# Antibody Fv variants against a YozE SAM-like domain-containing protein

Target, a YozE SAM-like domain-containing protein from unclassified Sphingomonas: MPFGRWLLTQRDRGDWVDGIADAARADRTFPKDGDPEAVRGHLRKQQADGDAFAAIDDAESDWMAA

Starting Fv, numbered sequentially along each chain: VH: QVQLVQSGAEVKKPGSSVKVSCKASGGTFRFSTASWVRQAPGQGLEWMGWIFFPGSITNYAQKFQGRVIITADESSNTAYMELNSLKSEDTAVYYCAKISEIEYEYGGPTGVRFDIIWGQGTMVTVSS VL: DIVLTQTPLSLPVSLGDQASISCRSSQSLVNSKGNTQLHWYLQKPGQSPKLLIYKASNRQSGVPDRFSGSGSGTDFTLKISRVEAEDLGVYFCSQNLERPTWTFGAGTKLELK

This is the structural model for those sequences.
Amino acid sequence: MPFGRWLLTQRDRGDWVDGIADAARADRTFPKDGDPEAVRGHLRKQQADGDAFAAIDDAESDWMAA
Amino acid sequence: QVQLVQSGAEVKKPGSSVKVSCKASGGTFRFSTASWVRQAPGQGLEWMGWIFFPGSITNYAQKFQGRVIITADESSNTAYMELNSLKSEDTAVYYCAKISEIEYEYGGPTGVRFDIIWGQGTMVTVSS
Amino acid sequence: DIVLTQTPLSLPVSLGDQASISCRSSQSLVNSKGNTQLHWYLQKPGQSPKLLIYKASNRQSGVPDRFSGSGSGTDFTLKISRVEAEDLGVYFCSQNLERPTWTFGAGTKLELK
């Protein structure tokens, strides 16, 4: 499963990945078929802070382990 | 360049609640966190909790669990901290703070900008 | 559960002295990207804390070069090569390794003898 689509399925984790996943579900331009770098590039265009990228790092680690 | 501006000083009675606001200007809390830290007179810094604005995801220090509520309003770029069941021991300066770390692949002045930005503090005095 | 221990808690100095402040962590502060998540602040009387050193050794913009940070893993040091009057105040270390949690050392008061 592409990282973007996997991220859209994340909920009820109890961590800040839930917050990024919620934002992604509300974003019609979110790269659903993207890899982690596509998602990071998307967040850079939105001027996201290092906290958002730290949340993506946590999400990527879990995606790779799944 | 990002500044955090907090609401004014408050005097409260024991058993009441206080709600302190923290507004970011010259930048945004979008896709970032706000932390709340307090400092009793003559004492050190004590982390109270954190909110991640996306999804309003919170984490509280165990000491404040059940008494503190941290909220966010992304549209007004404002974080709030509410502390309930106030005691005299809660007399302190309450700070909001954020880590600002913006990475630029292209076009930024330095490529990466890192700062930890503190609000001016809000004195809350709890006395009978 | 990361505990930061600062020593000394009080550091009396004369102007022009070298000052050295220690911060020790109960566990390594190096994250998976190899960054050390240890930061130093100065709080002058009546003011909010101000960042001096981030990620163990990086001076923040506008901070004089007489301030330096060093250390590895669990043991960190902030040095001031020649103390000036404007350097007086309380120095804190902090860590943010296990986000969202954020913890502080108890502080070191730099004061005149």
């Amino acid at each position: 499963m592409p990282f973007g689509r996997w991220l859209l399925t994340q909920r009820d984790r109890g961590d800040w990945v839930d917050g990024i996943a919620d934002a992604a579900r509300a974003d019609r331009t979110f790269p659903k078929d993207g890899d982690p770098e596509a998602v990071r590039g998307h967040l850079r265009k939105q001027q996201a802070d290092g906290d958002a990228f730290a949340a993506i790092d946590d999400a990527e680690s879990d995606w790779m382990a799944a | 360049q990002v500044q955090l501006v907090q609401s004014g000083a408050e005097v409260k009675k024991p058993g009441s609640s206080v709600k302190v606001s923290c507004k970011a200007s010259g930048g945004t809390f979008r896709f970032s966190t706000a932390s709340w830290v307090r400092q009793a007179p003559g004492q050190g810094l004590e982390w109270m909790g954190w909110i991640f604005f996306p999804g309003s995801i919170t984490n509280y220090a165990q000491k404040f669990q059940g008494r503190v509520i941290i909220t966010a309003d992304e549209s007004s770029n404002t974080a709030y901290m509410e502390l309930n069941s106030l005691k005299s021991e809660d007399t302190a300066v309450y700070y909001c703070a954020k880590i600002s770390e913006i990475e630029y692949e292209y076009g930024g002045p330095t490529g990466v900008r890192f700062d930890i930005i503190w609000g001016q503090g809000t004195m809350v005095t709890v006395s009978s | 559960d990361i505990v930061l221990t600062q020593t000394p808690l009080s550091l009396p100095v004369s102007l022009g002295d070298q000052a050295s402040i220690s911060c020790r962590s109960s566990q390594s502060l190096v994250n998976s990207k190899g960054n050390t998540q240890l930061h130093w602040y100065l709080q002058k009387p009546g003011q909010s804390p101000k960042l001096l050193i981030y990620k163990a050794s990086n001076r923040q913009s506008g901070v004089p070069d007489r301030f330096s940070g060093s250390g590895s893993g669990t043991d960190f040091t902030l040095k001031i090569s020649r103390v000036e009057a404007e350097d007086l105040g309380v120095y804190f270390c902090s860590q943010n390794l296990e986000r969202p949690t954020w913890t502080f050392g108890a502080g070191t008061k730099l004061e005149l003898k």

All structures and outcomes here are computed predictions, and none has been checked by experiment.

## Heavy-chain loops at target Trp16 and Asp51

The first variant applies heavy Ser32His + Phe52Leu + Glu101Lys to the starting design, the initial reference. Ser32 rests against target Asp49, Phe52 against target Trp16, Ile20, Asp51 and Ala52, and Glu101 uses its backbone to hydrogen-bond with target Asp49 and Gly50. Predicted affinity is much lower. No reliable complex emerges, so the responsible substitution is unknown.

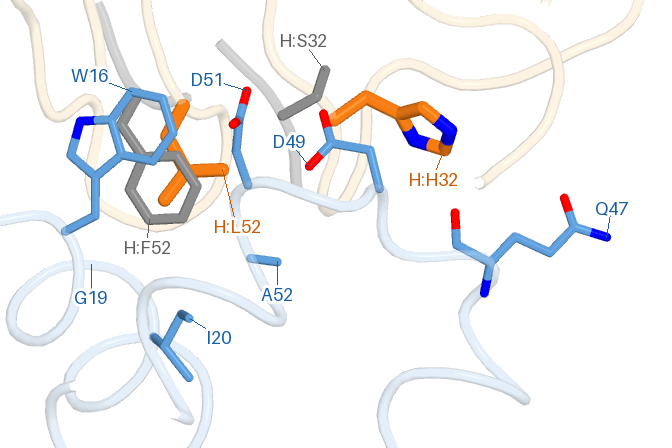
Heavy Phe52Leu and Ser32His near target Trp16, Ile20, Asp49 and Asp51, with old side chains gray, new ones orange and target residues blue. Throughout, dashed lines are the polar contacts of just the one model drawn; the discussion ignores those that don't recur across predictions.

Heavy Phe31Leu + Thr33Tyr + Phe52Arg alters Phe52 along with two CDR-H1 residues: Phe31 touches target Ala23, Leu43, Gln46 and Ala48, and Thr33 hydrogen-bonds to target Asp51. This variant is far inferior by the score. The Fv shifts, Tyr33 loses the hydrogen bonds, and Arg52 reaches only target Gly19. Leu31 keeps Gln46 and Ala48 and gains a backbone bond with target Asp49. Arginine probably suits the largely nonpolar site of Phe52 poorly.

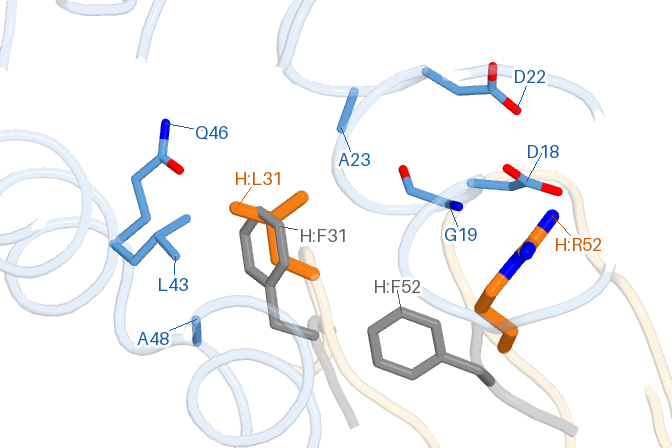
Heavy Phe31Leu and Phe52Arg near target Gly19, Ala23, Gln46 and Ala48.

Next, heavy Phe52Tyr + Glu103Trp + light Lys33Arg changes the ring beside target Trp16, a glutamate grazing target Arg44, and a lysine salt-bridged to target Asp57. Predicted affinity falls sharply. The Fv cannot be placed with confidence, leaving no contacts to interpret.

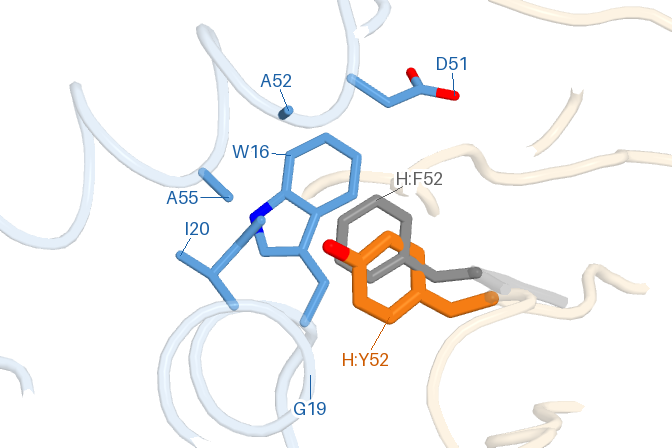
Heavy Phe52Tyr near target Trp16, Ile20 and Ala52.

In heavy Thr33Ala + Gly55Ala, the threonine bonded to target Asp51 is replaced together with a glycine that skims target Gly19 and Asp22. The result is inferior by the score. Ala55 remains marginal, while Ala33 keeps the backbone bond to Asp51 but lacks the side-chain bond. The missing hydroxyl, a good partner for a carboxylate, is the likeliest cost.

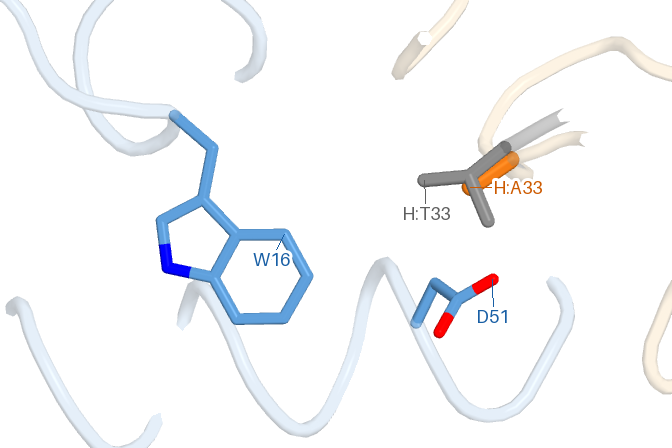
Heavy Thr33Ala near target Trp16 and Asp51.

Heavy Phe52Tyr + Ile99Arg pairs the same aromatic exchange with replacement of an isoleucine that just brushes target Asp49 and Asp51. Predicted affinity is again far lower, with no dependable binding mode. Both variants containing Tyr52 behave alike, which casts suspicion on its hydroxyl without isolating it.

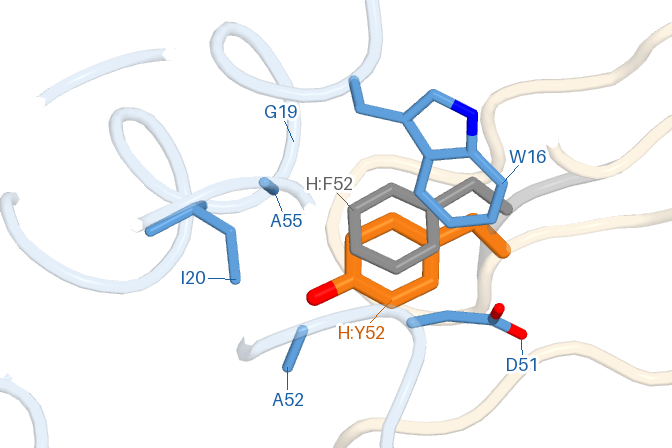
Heavy Phe52Tyr beside target Trp16, Ile20 and Asp51.

With heavy Thr33Asn + Gly55Tyr + Glu101Asn, the substitutions affect the partner of target Asp51, the glycine near target Gly19, and the CDR-H3 residue bonded to target Asp49 and Gly50. By the score, the variant is markedly inferior. Its placement is too uncertain to reveal why.

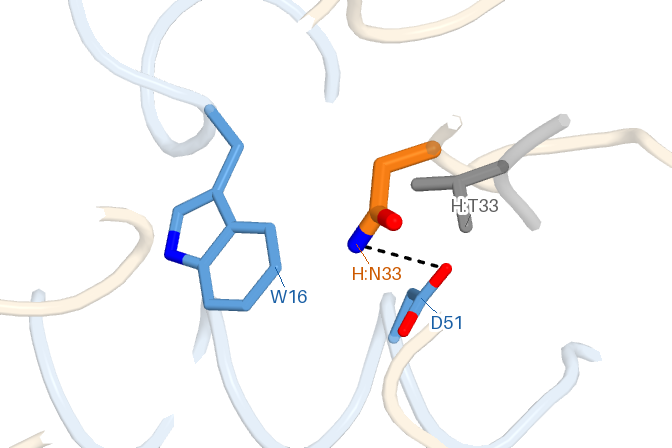
Heavy Thr33Asn near target Trp16 and Asp51.

Heavy Thr33Ser + light Asn96His shortens the side chain bonded to target Asp51 and replaces a CDR-L3 residue with no persistent target contact. Predicted affinity is higher, and this variant becomes the reference. Ser33 keeps the side-chain bond to Asp51, while its backbone now bonds to target Asp49. Heavy Trp50 gains a hydrogen bond to Asp51, heavy Arg30 gains one to target Gln46, and heavy Pro54 reaches target Ile20. Keeping the hydroxyl while shedding a methyl may let the loops settle better, although His96, still out of contact, could contribute indirectly.

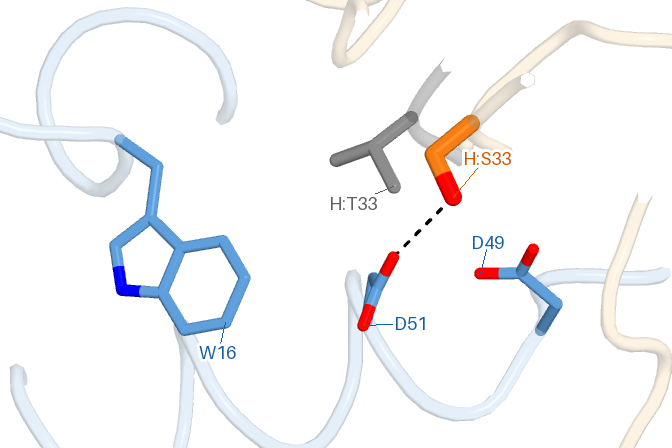
Heavy Thr33Ser near target Trp16, Asp49 and Asp51.

## Heavy-chain loops at target residues 43 to 49

Heavy Phe31Leu + Pro109Gly + Thr110Ile follows. In the reference, Phe31 touches target Ile20, Ala23, Leu43, Gln46 and Ala48 and shares a backbone bond with target Asp49; Pro109 and Thr110 make no lasting contact. The variant is superior by the score, and all three substitutions are carried forward. Leu31 retains only Gln46, Ala48 and the backbone bond, and the recent Arg30 and Pro54 gains disappear. However, Ile110 now lies against target Arg44, and heavy Glu101 and Ile102 engage Asp49 while heavy Glu103 meets target Phe53. Gly109 makes no contact, but its flexibility may help CDR-H3 fit. No single substitution can be credited.

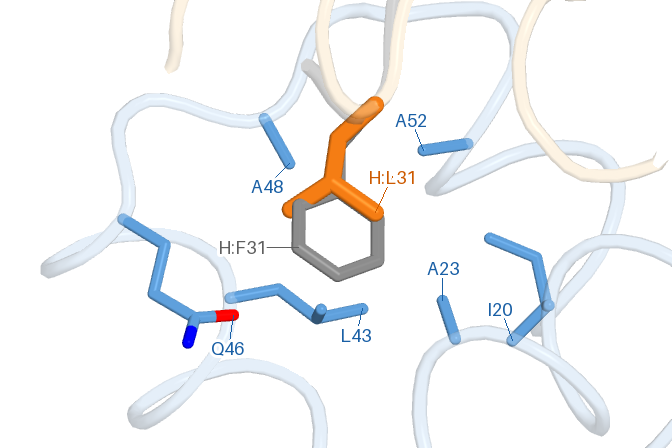
Heavy Phe31Leu near target Leu43, Gln46 and Ala48.

Heavy Pro54Trp + Lys98Tyr replaces a proline resting on target Gly19 and a lysine salt-bridged to target Asp49. Predicted affinity drops steeply. Trp54 spreads over target Gly19, Ile20, Ala23, Leu43, Ala48 and Ala52, but heavy Leu31 loses its contacts, and Tyr98 offers Asp49 a neutral hydrogen bond instead of a charge. The added surface apparently fails to repay these losses.

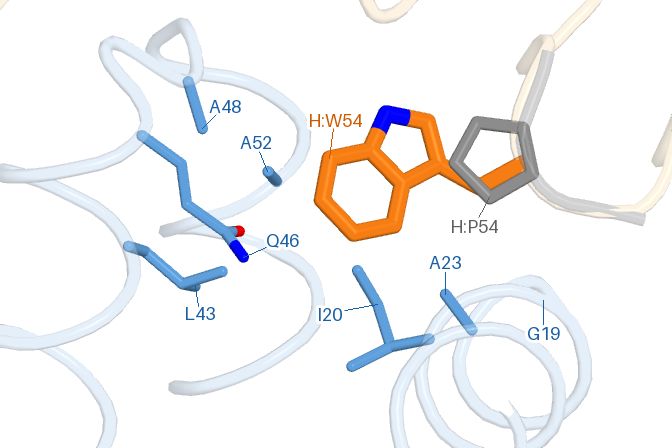
Heavy Pro54Trp near target Gly19, Ile20, Leu43 and Ala48.

Heavy Leu31Phe + Ser33Thr restores the starting residues where leucine meets target Gln46, Ala48 and Asp49 and serine bonds to target Asp51. This proves far inferior by the score. Phe31 covers more nonpolar surface but lacks the backbone bond to Asp49. Thr33 still bonds to Asp51, yet heavy Trp50 no longer does, and a salt bridge between heavy Glu105 and target Arg44 is lost. The smaller pair seems to accommodate these polar contacts better.

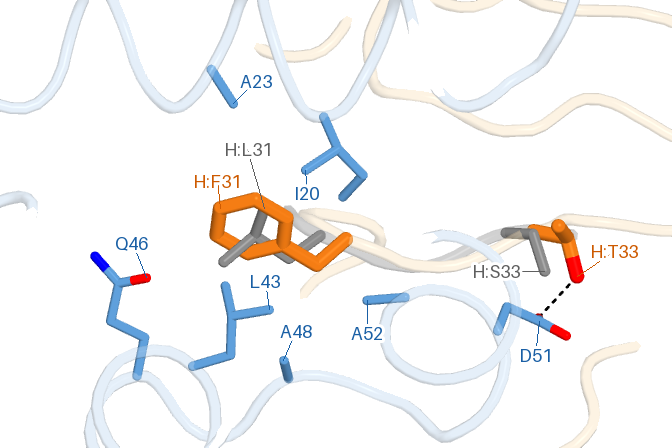
Heavy Leu31Phe and Ser33Thr near target Ile20, Leu43, Ala48 and Asp51.

## CDR-L3 and the neighboring heavy-chain loops

The next combination is heavy Ser32Tyr + Gly55Tyr + light Arg99Phe. Ser32 adjoins target Asp49 and Gly55 is peripheral, whereas Arg99 lies against target Trp16, bonds to the target Gly50 backbone and forms a salt bridge with target Asp51. Predicted affinity is much lower, and no credible complex is obtained. Phenylalanine cannot supply those polar interactions, though either tyrosine might also obstruct docking.

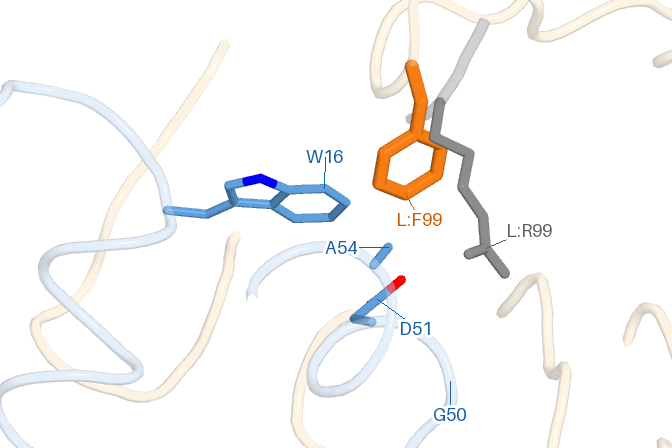
Light Arg99Phe near target Trp16, Gly50 and Asp51.

Heavy Pro54Lys + Ile57Leu + Ile110Glu changes residues touching target Gly19, Trp16 and Arg44, respectively. The score rates this variant far inferior. Lys54 extends to target Ala23 and Leu57 to target Asp15, but Glu110 leaves Arg44 despite its complementary charge. Heavy Leu31 disengages, as it does with Trp54, suggesting that larger residues at heavy 54 disturb CDR-H1.

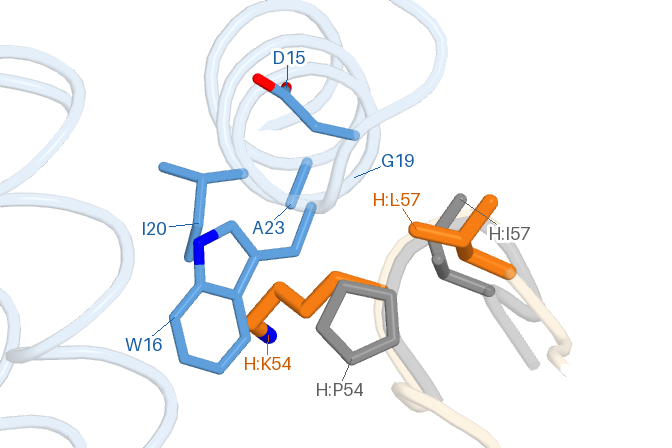
Heavy Pro54Lys and Ile57Leu near target Asp15, Trp16, Gly19 and Ala23.

In heavy Trp50His + Glu101Lys + Glu103Trp, the outgoing tryptophan contacts target Trp16 and Asp51, Glu101 bonds to target Asp49 and Gly50, and Glu103 touches target Phe53 and forms a salt bridge with target Arg44. A large fall in predicted affinity results. His50 preserves its contacts, but Lys101 loses the backbone bonds, and neither Trp103 nor heavy Glu105 bridges to Arg44. Removing two negative charges probably unsettles CDR-H3 beside this arginine.

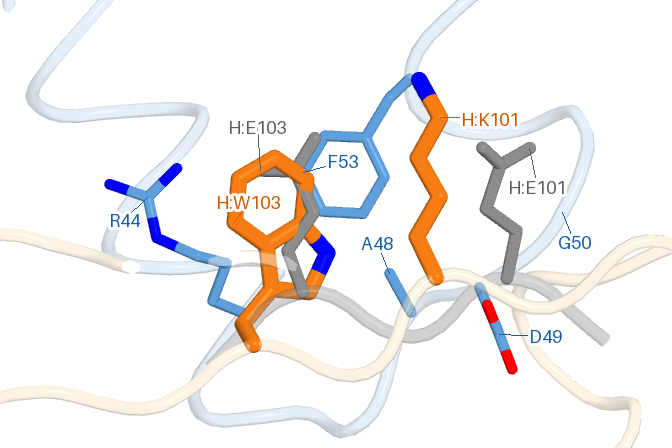
Heavy Glu103Trp and Glu101Lys near target Arg44, Asp49, Gly50 and Phe53.

Heavy Ser33Asn + Ser100Ile enlarges one serine bonded to target Asp51 and another at the fringe of target Asp49. It is substantially inferior by the score. Asn33 hydrogen-bonds to both aspartates and Ile100 stays marginal, but heavy Leu31 loses its hold. The extra bulk may displace CDR-H1, outweighing the new bond.

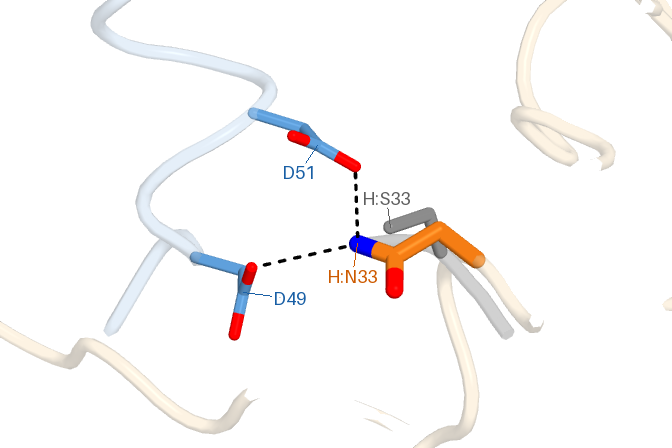
Heavy Ser33Asn near target Asp49 and Asp51.

Heavy Pro54Arg + Ile99His replaces the proline on target Gly19 and an isoleucine only just within reach of target Asp49. Predicted affinity is far lower. Arg54 forms a salt bridge with target Asp22, and His99 remains peripheral. Heavy Leu31 releases target Gln46 and Asp49, and heavy Glu105 releases target Arg44. Once more, a larger residue at heavy 54 appears to gain contacts at its neighbors' expense.

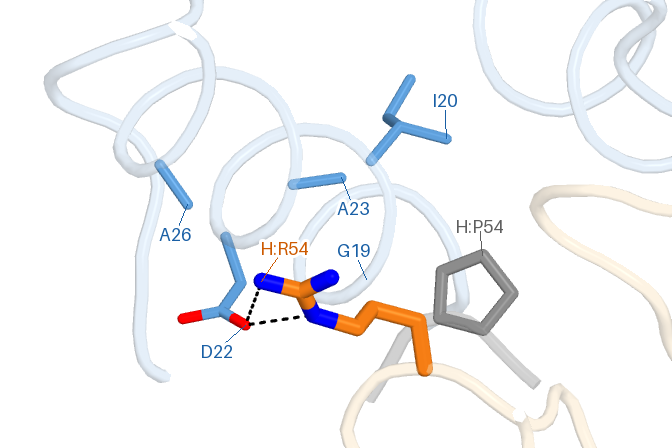
Heavy Pro54Arg near target Gly19, Asp22 and Ala23.

Heavy Arg30Gly + Phe52Tyr alters an arginine that grazes target Gln46 and the ring seated among target Trp16, Ile20, Asp51 and Ala52. By the score, the variant is greatly inferior. Gly30 makes no stable contact, and Tyr52 trades Ile20 and Ala52 for target Gly19. Heavy Leu31 and Trp50 lose their hydrogen bonds. The hydroxyl plausibly keeps the ring out of its nonpolar site, consistent with the other Tyr52 variants.

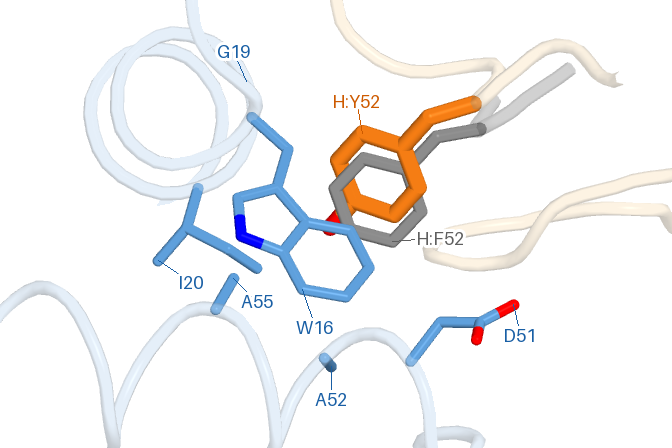
Heavy Phe52Tyr near target Trp16, Gly19, Ile20 and Ala52.

Heavy Phe52Gly + Lys98Arg + light Arg99Ile changes that ring and the basic partners of target Asp49 and Asp51. Predicted affinity is much lower. Arg98 maintains its salt bridge, but Gly52 scarcely reaches target Trp16, light Ile99 touches Asp51 without bonding, and the Fv moves. Losing an aromatic anchor and a charge pair together probably explains the result.

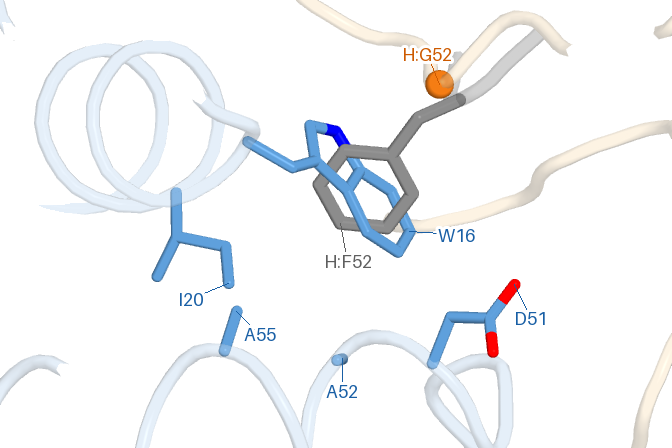
Heavy Phe52Gly near target Trp16, Ile20 and Ala52.

## The interface as a whole

The best design carries heavy Phe31Leu + Thr33Ser + Pro109Gly + Thr110Ile + light Asn96His. Its interface is confidently modelled, and its predicted affinity is far higher than that of the starting Fv.

Final sequence: VH: QVQLVQSGAEVKKPGSSVKVSCKASGGTFRLSSASWVRQAPGQGLEWMGWIFFPGSITNYAQKFQGRVIITADESSNTAYMELNSLKSEDTAVYYCAKISEIEYEYGGGIGVRFDIIWGQGTMVTVSS VL: DIVLTQTPLSLPVSLGDQASISCRSSQSLVNSKGNTQLHWYLQKPGQSPKLLIYKASNRQSGVPDRFSGSGSGTDFTLKISRVEAEDLGVYFCSQHLERPTWTFGAGTKLELK

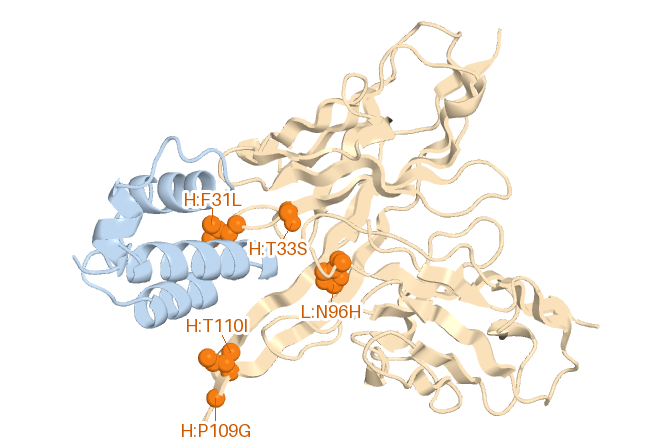
The final complex, with the target pale blue, the Fv pale orange and side chains that differ from the start shown as orange spheres.

The predictions favor a binder that surrounds target Asp49 and Asp51 with positive charges and hydrogen-bond donors: heavy Lys98 for Asp49, and light Arg99, heavy Trp50 and a small hydroxyl side chain at heavy 33 for Asp51. Backbone bonds from heavy 31 and 101 secure the same target loop. Beside it, target Trp16, Ile20 and Ala52 favor phenylalanine at heavy 52, with heavy Trp50 and Ile57 also covering Trp16. Target Arg44 is served by acidic residues at heavy 103 and 105 and a nonpolar one at heavy 110, and target Asp57 by light Lys33.

Although the substitutions are never tested singly, the predictions argue against replacing heavy Phe52, enlarging heavy 32, 33, 54 or 55, or removing the established charge pairs. Additional contacts are a poor bargain when they come with the loss of heavy Leu31's hold on target Gln46, Ala48 and Asp49.